# Mutating a minibinder against phosphoheptose isomerase

Target, phosphoheptose isomerase: MNWQEKIAVHQAVFAQLGEQEATVEAMGAIIVRSLQSGGRIFMAGNGGSAADAQHFAAELTGRFVTERRPLAGIALTTDTSALTAIANDYGYDEVFARQLAGLAQAGDVFVGISTSGNSPNVLKALAVAQEKGVHTLGLSGRDGGKMATLCEHCLVVPSRITAHIQEAHIFAIHHLCALVDQAFPVSASES

Starting binder: SDDEPLPYNEEDFFLYMDFLQAVDPKAYKEFDALYKDGGTDMDTLFNELRKYARKLMRERGFKV

This is the structural model for those sequences.
């Protein structure tokens, strides 16, 4: 497939995401309400989705576009000591779930990122989130996988191709970041 | 435009299917049924899909 064909496919897949506006807006509202209540936003995924989780967390602790106070975004993909210790002692399926169990509280948010919707370590973290009263959100692809059944809201990219799903995930992440920036303006009236 | 036959490529097949699902759902369903039936040679099915998808891409202004 050449460069022009890839652009045509990309645009067509992205046009379908317009039908998921209500889902993405609901995800944003949950994230904003949690942050306004002093909650924390956790995120995790594997490979390129680990990079997406870290990107999202950095946009919260930094900012996306507009000036605002730092916000609590925490990727579970960055502490290599925790990752290797949990993987060695409990297995790779537990690397996100165990961190979430130790760190998260009711009213926090967990964002699972899985292009297949079936990554076992993401599914186990979603199950832990449900047990703890942590809000469950998902960025998924294909048919949504098991992940879609564990999330309060799950964006399902209508593609089977990992690269295209991840491109749509970063687009959705940037939109969520924009909603967060908009909800936390720098204002003298804020206490 | 170069629509000469290519060997079956599974990744490109599903990229063309993703395109059709978005822009011509009726054609998507017809190709999906042929894919799931398993009675059509995959080199033939792939090249018919590619030719049709590229035609639609050209109609939408892409230089393919």
């Amino acid at each position: 497939m050449n460069w022009q064909e890839k652009i045509a496919v990309h645009q067509a897949v992205f046009a379908q995401l317009g039908e998921q506006e209500a889902t993405v807006e609901a995800m944003g509202a949950i994230i904003v309400r949690s942050l306004q209540s002093g909650g924390r936003i956790f995120m995790a995924g594997n490979g390129g989705s680990a990079a997406d989780a870290q990107h999202f967390a950095a946009e919260l602790t930094g900012r996306f576009v507009t000036e605002r106070r730092p916000l609590a975004g925490i990727a579970l993909t960055t502490d290599t000591s925790a990752l290797t210790a949990i993987a060695n002692d409990y297995g790779y399926d537990e690397v996100f779930a165990r961190q979430l169990a130790g760190l998260a509280q009711a009213g926090d948010v967990f964002v699972g990122i899985s292009t297949s919707g079936n990554s076992p370590n993401v599914l186990k973290a979603l199950a832990v989130a449900q047990e703890k009263g942590v809000h469950t959100l998902g960025l998924s692809g294909r048919d949504g996988g098991k992940m879609a059944t564990l999330c309060e809201h799950c964006l399902v990219v209508p593609s089977r191709i990992t690269a295209h799903i991840q491109e749509a995930h970063i687009f959705a992440i940037h939109h969520l970041c924009a909603l967060v920036d908009q909800a936390f303006p720098v204002s003298a009236s804020e206490s | 435009s170069d629509d000469e036959p290519l060997p079956y490529n599974e990744e490109d097949f599903f990229l063309y299917m993703d395109f059709l699902q978005a822009v011509d759902p009726k054609a998507y369903k017809e190709f999906d049924a042929l894919y799931k039936d398993g009675g059509t040679d995959m080199d033939t099915l792939f090249n018919e899909l590619r030719k049709y998808a590229r035609k639609l891409m050209r109609e939408r202004g892409f230089k393919v």

All structures and binding outcomes here were computed rather than measured, and may be mistaken.

## Step 1: Positions 18, 23 and 54

The binder's mutations were D to S at position 18, V to W at 23 and R to H at 54. D18 had hydrogen-bonded to target S159, V23 had grazed target A12, and R54 had formed a salt bridge with target E5.

The variant was predicted to bind worse, so the start remained the working design. It could not be placed reliably on the target, leaving the cause unclear.

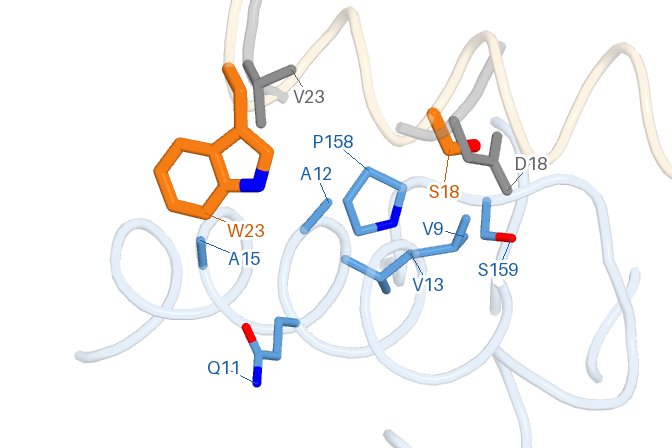
D to S at 18 and V to W at 23 near target A12 and S159, with old side chains gray, new ones orange and target residues blue. Dashes in these pictures mark polar contacts in a single prediction; the text goes by what most predictions agree on, which may be fewer bonds.

## Step 2: Positions 15 and 22

The binder's first helix took L to F at position 15 and A to G at 22. L15 had rested against target M1, I161 and H164, and A22 against target A12 and Q16.

The pair outperformed the start in silico and became the working design. F15 reached target M1, E5, K6, V9 and H164, G22 made little contact, and binder D18 gained a hydrogen bond to target H164. Either mutation could have been responsible.

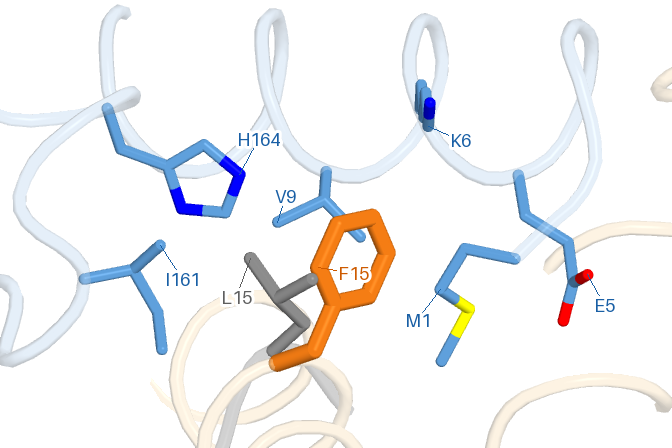
L to F at 15 among target M1, V9 and H164.

## Step 3: Positions 21 and 62

Next came Q to I at position 21 and F to Y at 62, in the binder's terminal loop. Q21 had contacted target Q16, and F62 target I7 and A8.

Predicted binding worsened, and neither was kept. I21 only brushed target Q16 and P158, while Y62 traded target I7 for a hydrogen bond to Q11, perhaps too little to repay the lost packing.

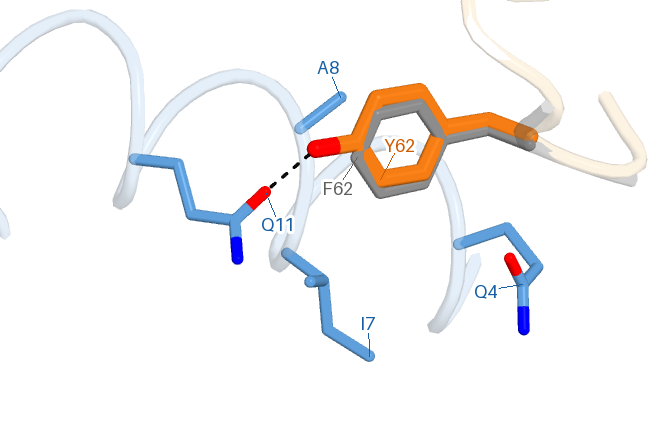
F to Y at 62 beside target I7, A8 and Q11.

## Step 4: Positions 15 and 62

This step combined F to S at position 15 with F to V at 62. The first ring had spanned target M1, E5, K6, V9 and H164, the second target I7 and A8.

The result was predicted to bind far better and became the working design. S15 retained only target M1, and V62 lay against target Q4 and A8. The reduced contacts did not explain the gain, though smaller side chains may have relieved crowding.

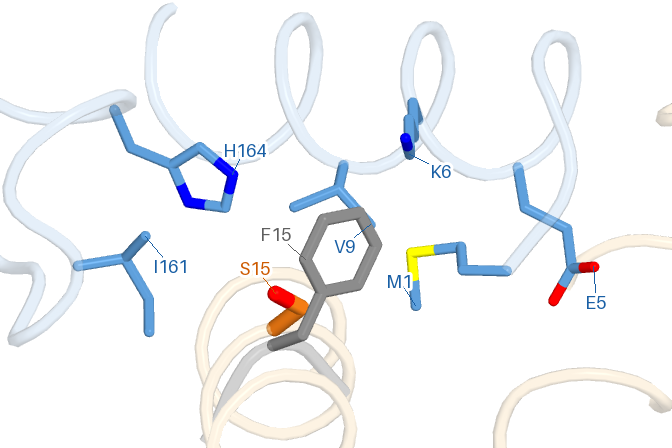
F to S at 15 near target M1, V9 and H164.

## Step 5: Positions 14 and 15

The mutations were F to H at position 14 and S to A at 15. Binder F14 had leaned on target R160 and I161, and S15 on target M1.

This variant underperformed the working design in silico and was dropped. Both positions kept their partners, so the contacts offered no clear explanation.

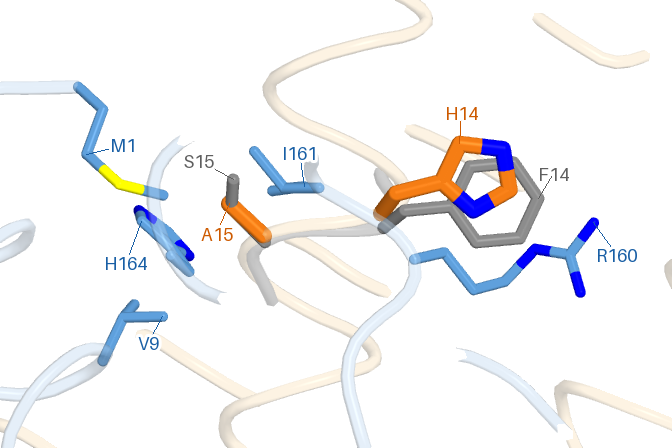
F to H at 14 and S to A at 15 with target M1, R160 and I161.

## Step 6: Positions 19, 23 and 63

F to H at position 19 accompanied V to F at 23 and K to P at 63. Binder F19 had covered target A8 and V9, while V23 had grazed target A12, and K63 target N2 and Q4.

The combination was predicted to bind far worse and was discarded. All three new residues touched the target, but binder D18 lost its hydrogen bond to target H164, and binder V64 left target E5. Placing polar histidine on a nonpolar patch may also have hurt.

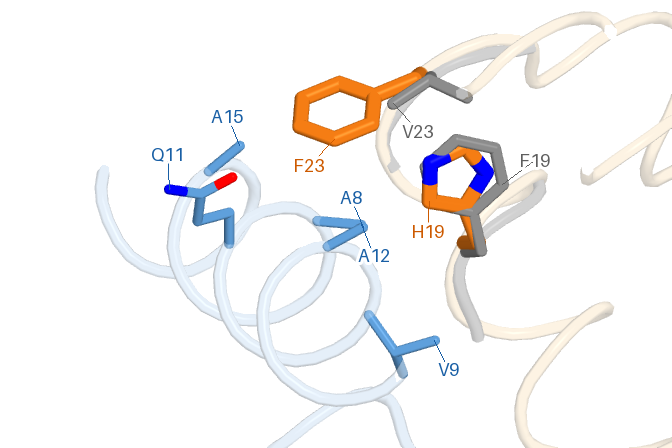
F to H at 19 and V to F at 23 along target A8, V9 and A12.

## Step 7: Positions 11 and 14

The binder received E to Y at position 11 and F to L at 14. E11 had scarcely reached target I161, whereas F14 had contacted both it and R160.

Predicted binding was about the same, and the working design stood. Y11 met target I161 and hydrogen-bonded to H164, while L14 kept only target I161. Gain and loss may have cancelled.

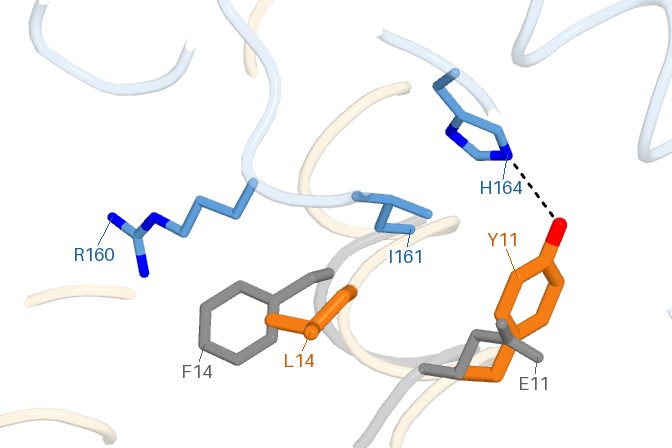
E to Y at 11 and F to L at 14 beside target R160, I161 and H164.

## Step 8: Positions 16 and 63

Y to W at position 16 was paired with K to L at 63. Binder Y16 had touched target M1 and hydrogen-bonded to E5; K63 had skimmed target N2 and Q4.

In silico, the pair underperformed and was set aside. Both new residues contacted target E5, but the hydrogen bond disappeared, as did binder V64's contact there. Tyrosine's hydroxyl plausibly suited that carboxylate better.

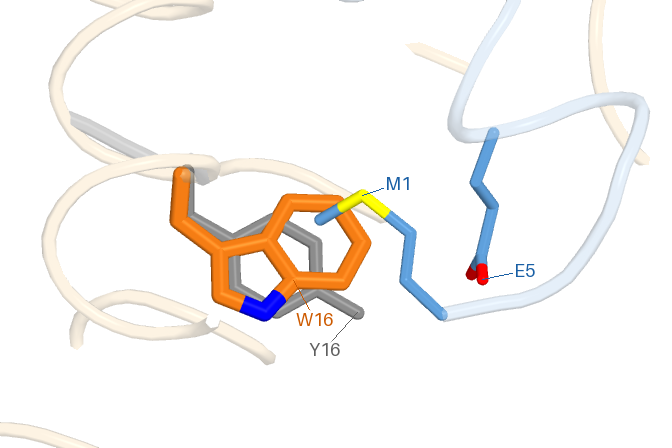
Y to W at 16 beside target M1 and E5.

## Step 9: Positions 12, 14 and 54

This step made D to E at position 12, F to L at 14 and R to K at 54. Binder D12 had brushed target M1, F14 had lain against target R160 and I161, and R54 had paired with target E5.

The variant roughly matched the working design in silico and was not adopted. E12 hydrogen-bonded to the backbone of target M1, while L14 and K54 preserved the old contacts, consistent with their similar chemistry.

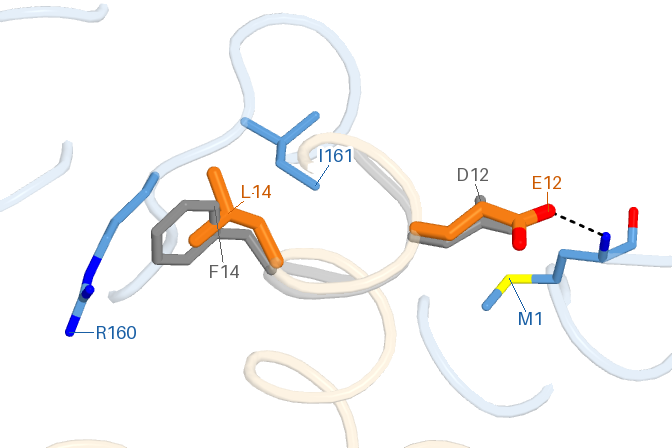
D to E at 12 and F to L at 14 near target M1, R160 and I161.

## Step 10: Positions 14 and 15

Here F to L at position 14 came with S to L at 15. Binder F14 had contacted target R160 and I161, and S15 target M1.

Predicted to bind far worse, this pair was rejected. L14 kept both partners, and L15 added target I161. Because L14 had appeared in two neutral variants, suspicion fell on leucine at 15, despite its extra contact.

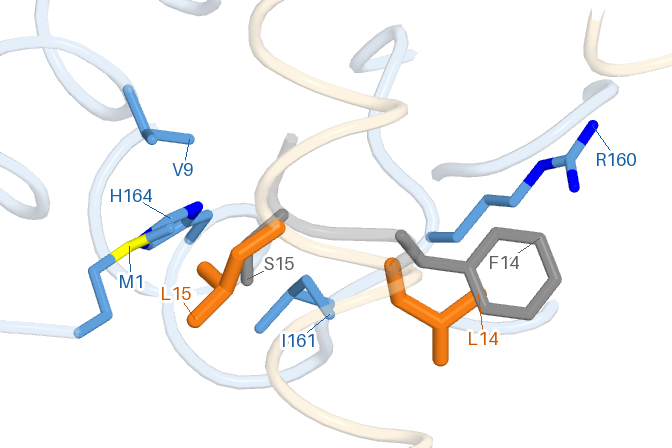
F to L at 14 and S to L at 15 with target M1, R160 and I161.

## Step 11: Positions 11, 14 and 35

E to Y at position 11 and F to L at 14 were joined by Y to E at 35, in the binder's second helix. E11 had grazed target I161, Y35 had grazed target R160, and F14 had rested on both.

The trio outperformed the working design in silico and replaced it. Y11 again hydrogen-bonded to target H164. E35 formed a salt bridge with target R160, and binder K36 no longer sat near that like charge. Only E35 distinguished this variant from step 7, suggesting that charge pairing supplied the gain.

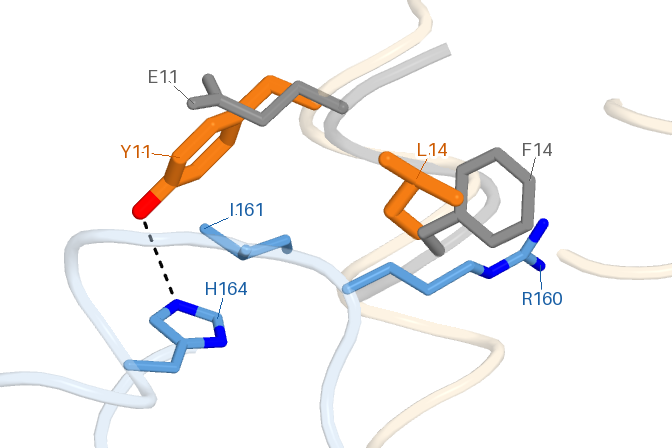
E to Y at 11 and F to L at 14 against target R160, I161 and H164.

## Step 12: Positions 21 and 35

The mutations were Q to T at position 21 and E to R at 35. Binder Q21 had touched target Q16, and E35 had paired with target R160.

Predicted binding became far worse, and neither was retained. T21 still met target Q16, but R35 put a positive charge beside target R160, probably turning attraction into repulsion.

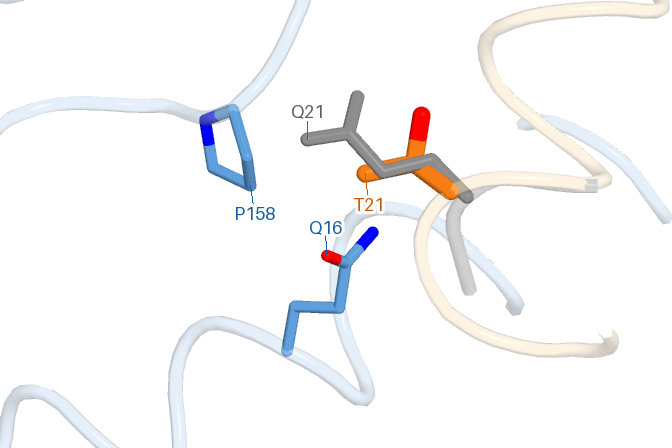
Q to T at 21 near target Q16 and P158.

## Step 13: Positions 16 and 17

Y to I at position 16 came with M to Y at 17. Binder Y16 had contacted target M1 and hydrogen-bonded to E5; M17 had hardly reached target R160.

The variant underperformed in silico and was dropped. Y17 settled against target R160 and I16 kept target M1, but the hydrogen bond was lost, a likely cost, as in step 8.

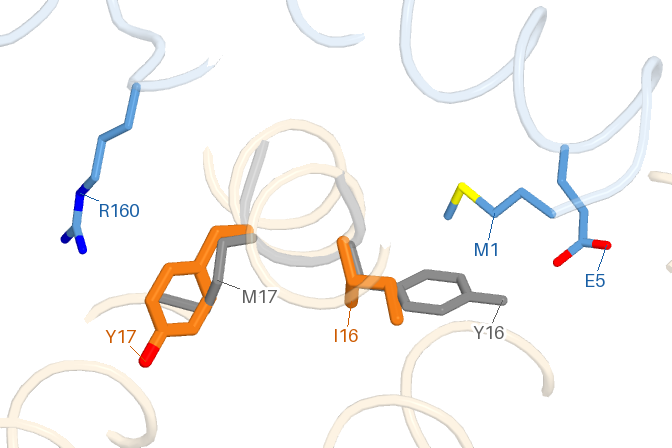
Y to I at 16 and M to Y at 17 with target M1, E5 and R160.

## Step 14: Positions 14 and 63

The binder took L to V at position 14 and K to E at 63. L14 had lain against target R160 and I161, and K63's backbone had hydrogen-bonded to target N2.

This pair was predicted to bind far worse and was discarded. Those contacts survived, but binder Y11 lost its hydrogen bond to target H164. Valine, shorter and less suited to helices, may have shifted the packing, although the charge reversal could also have mattered.

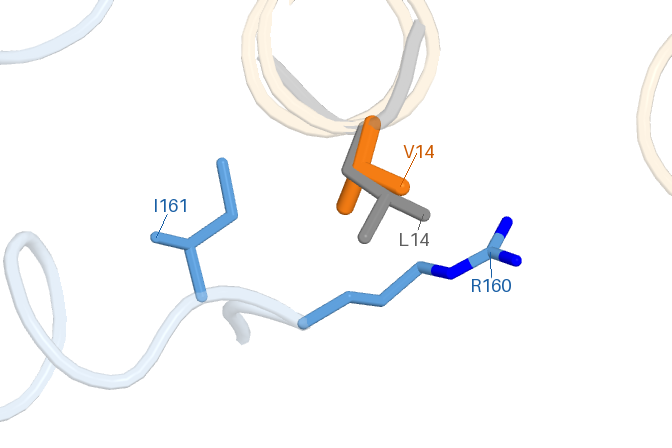
L to V at 14 beside target R160 and I161.

## Step 15: Positions 13, 15 and 21

F to V at position 13 accompanied S to A at 15 and Q to H at 21. Binder F13 had skimmed target R160, S15 had touched target M1 and V9, and Q21 target Q16.

The variant underperformed in silico and was not kept. V13 had no stable contact, A15 and H21 kept their partners, and binder K63 lost its hydrogen bond to target N2. No single cause could be separated.

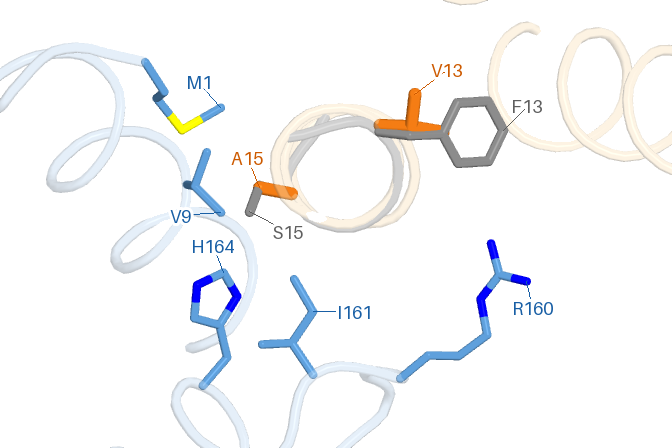
F to V at 13 and S to A at 15 near target M1, V9 and R160.

## What the predictions favor

The best design came from step 11, carried the mutations of steps 2 and 4 (with S replacing F at 15), and was predicted to bind far better than the start.

Its sequence: SDDEPLPYNEYDFLSYMDFLQGVDPKAYKEFDALEKDGGTDMDTLFNELRKYARKLMRERGVKV

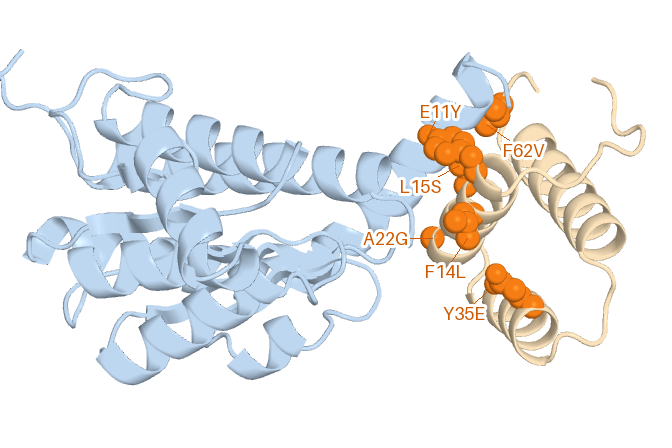
The final complex, with the target pale blue, the binder pale orange and side chains differing from the start as orange spheres.

The binder's first helix carried most of the modelled interface. The predictions favored leucine or phenylalanine at 14 against target R160 and I161, phenylalanine at 19 over target A8 and V9, and small serine at 15 together with valine at 62. They also favored polar partners: Y16 for target E5, D18 for target S159 and H164, a positive residue at 54 for target E5 and, best isolated, glutamate at 35 for target R160.

They argued against a positive charge at 35, leucine or alanine in place of binder S15, and giving up the hydrogen bonds at 16 and 18, although each of those changes was tested only alongside other mutations.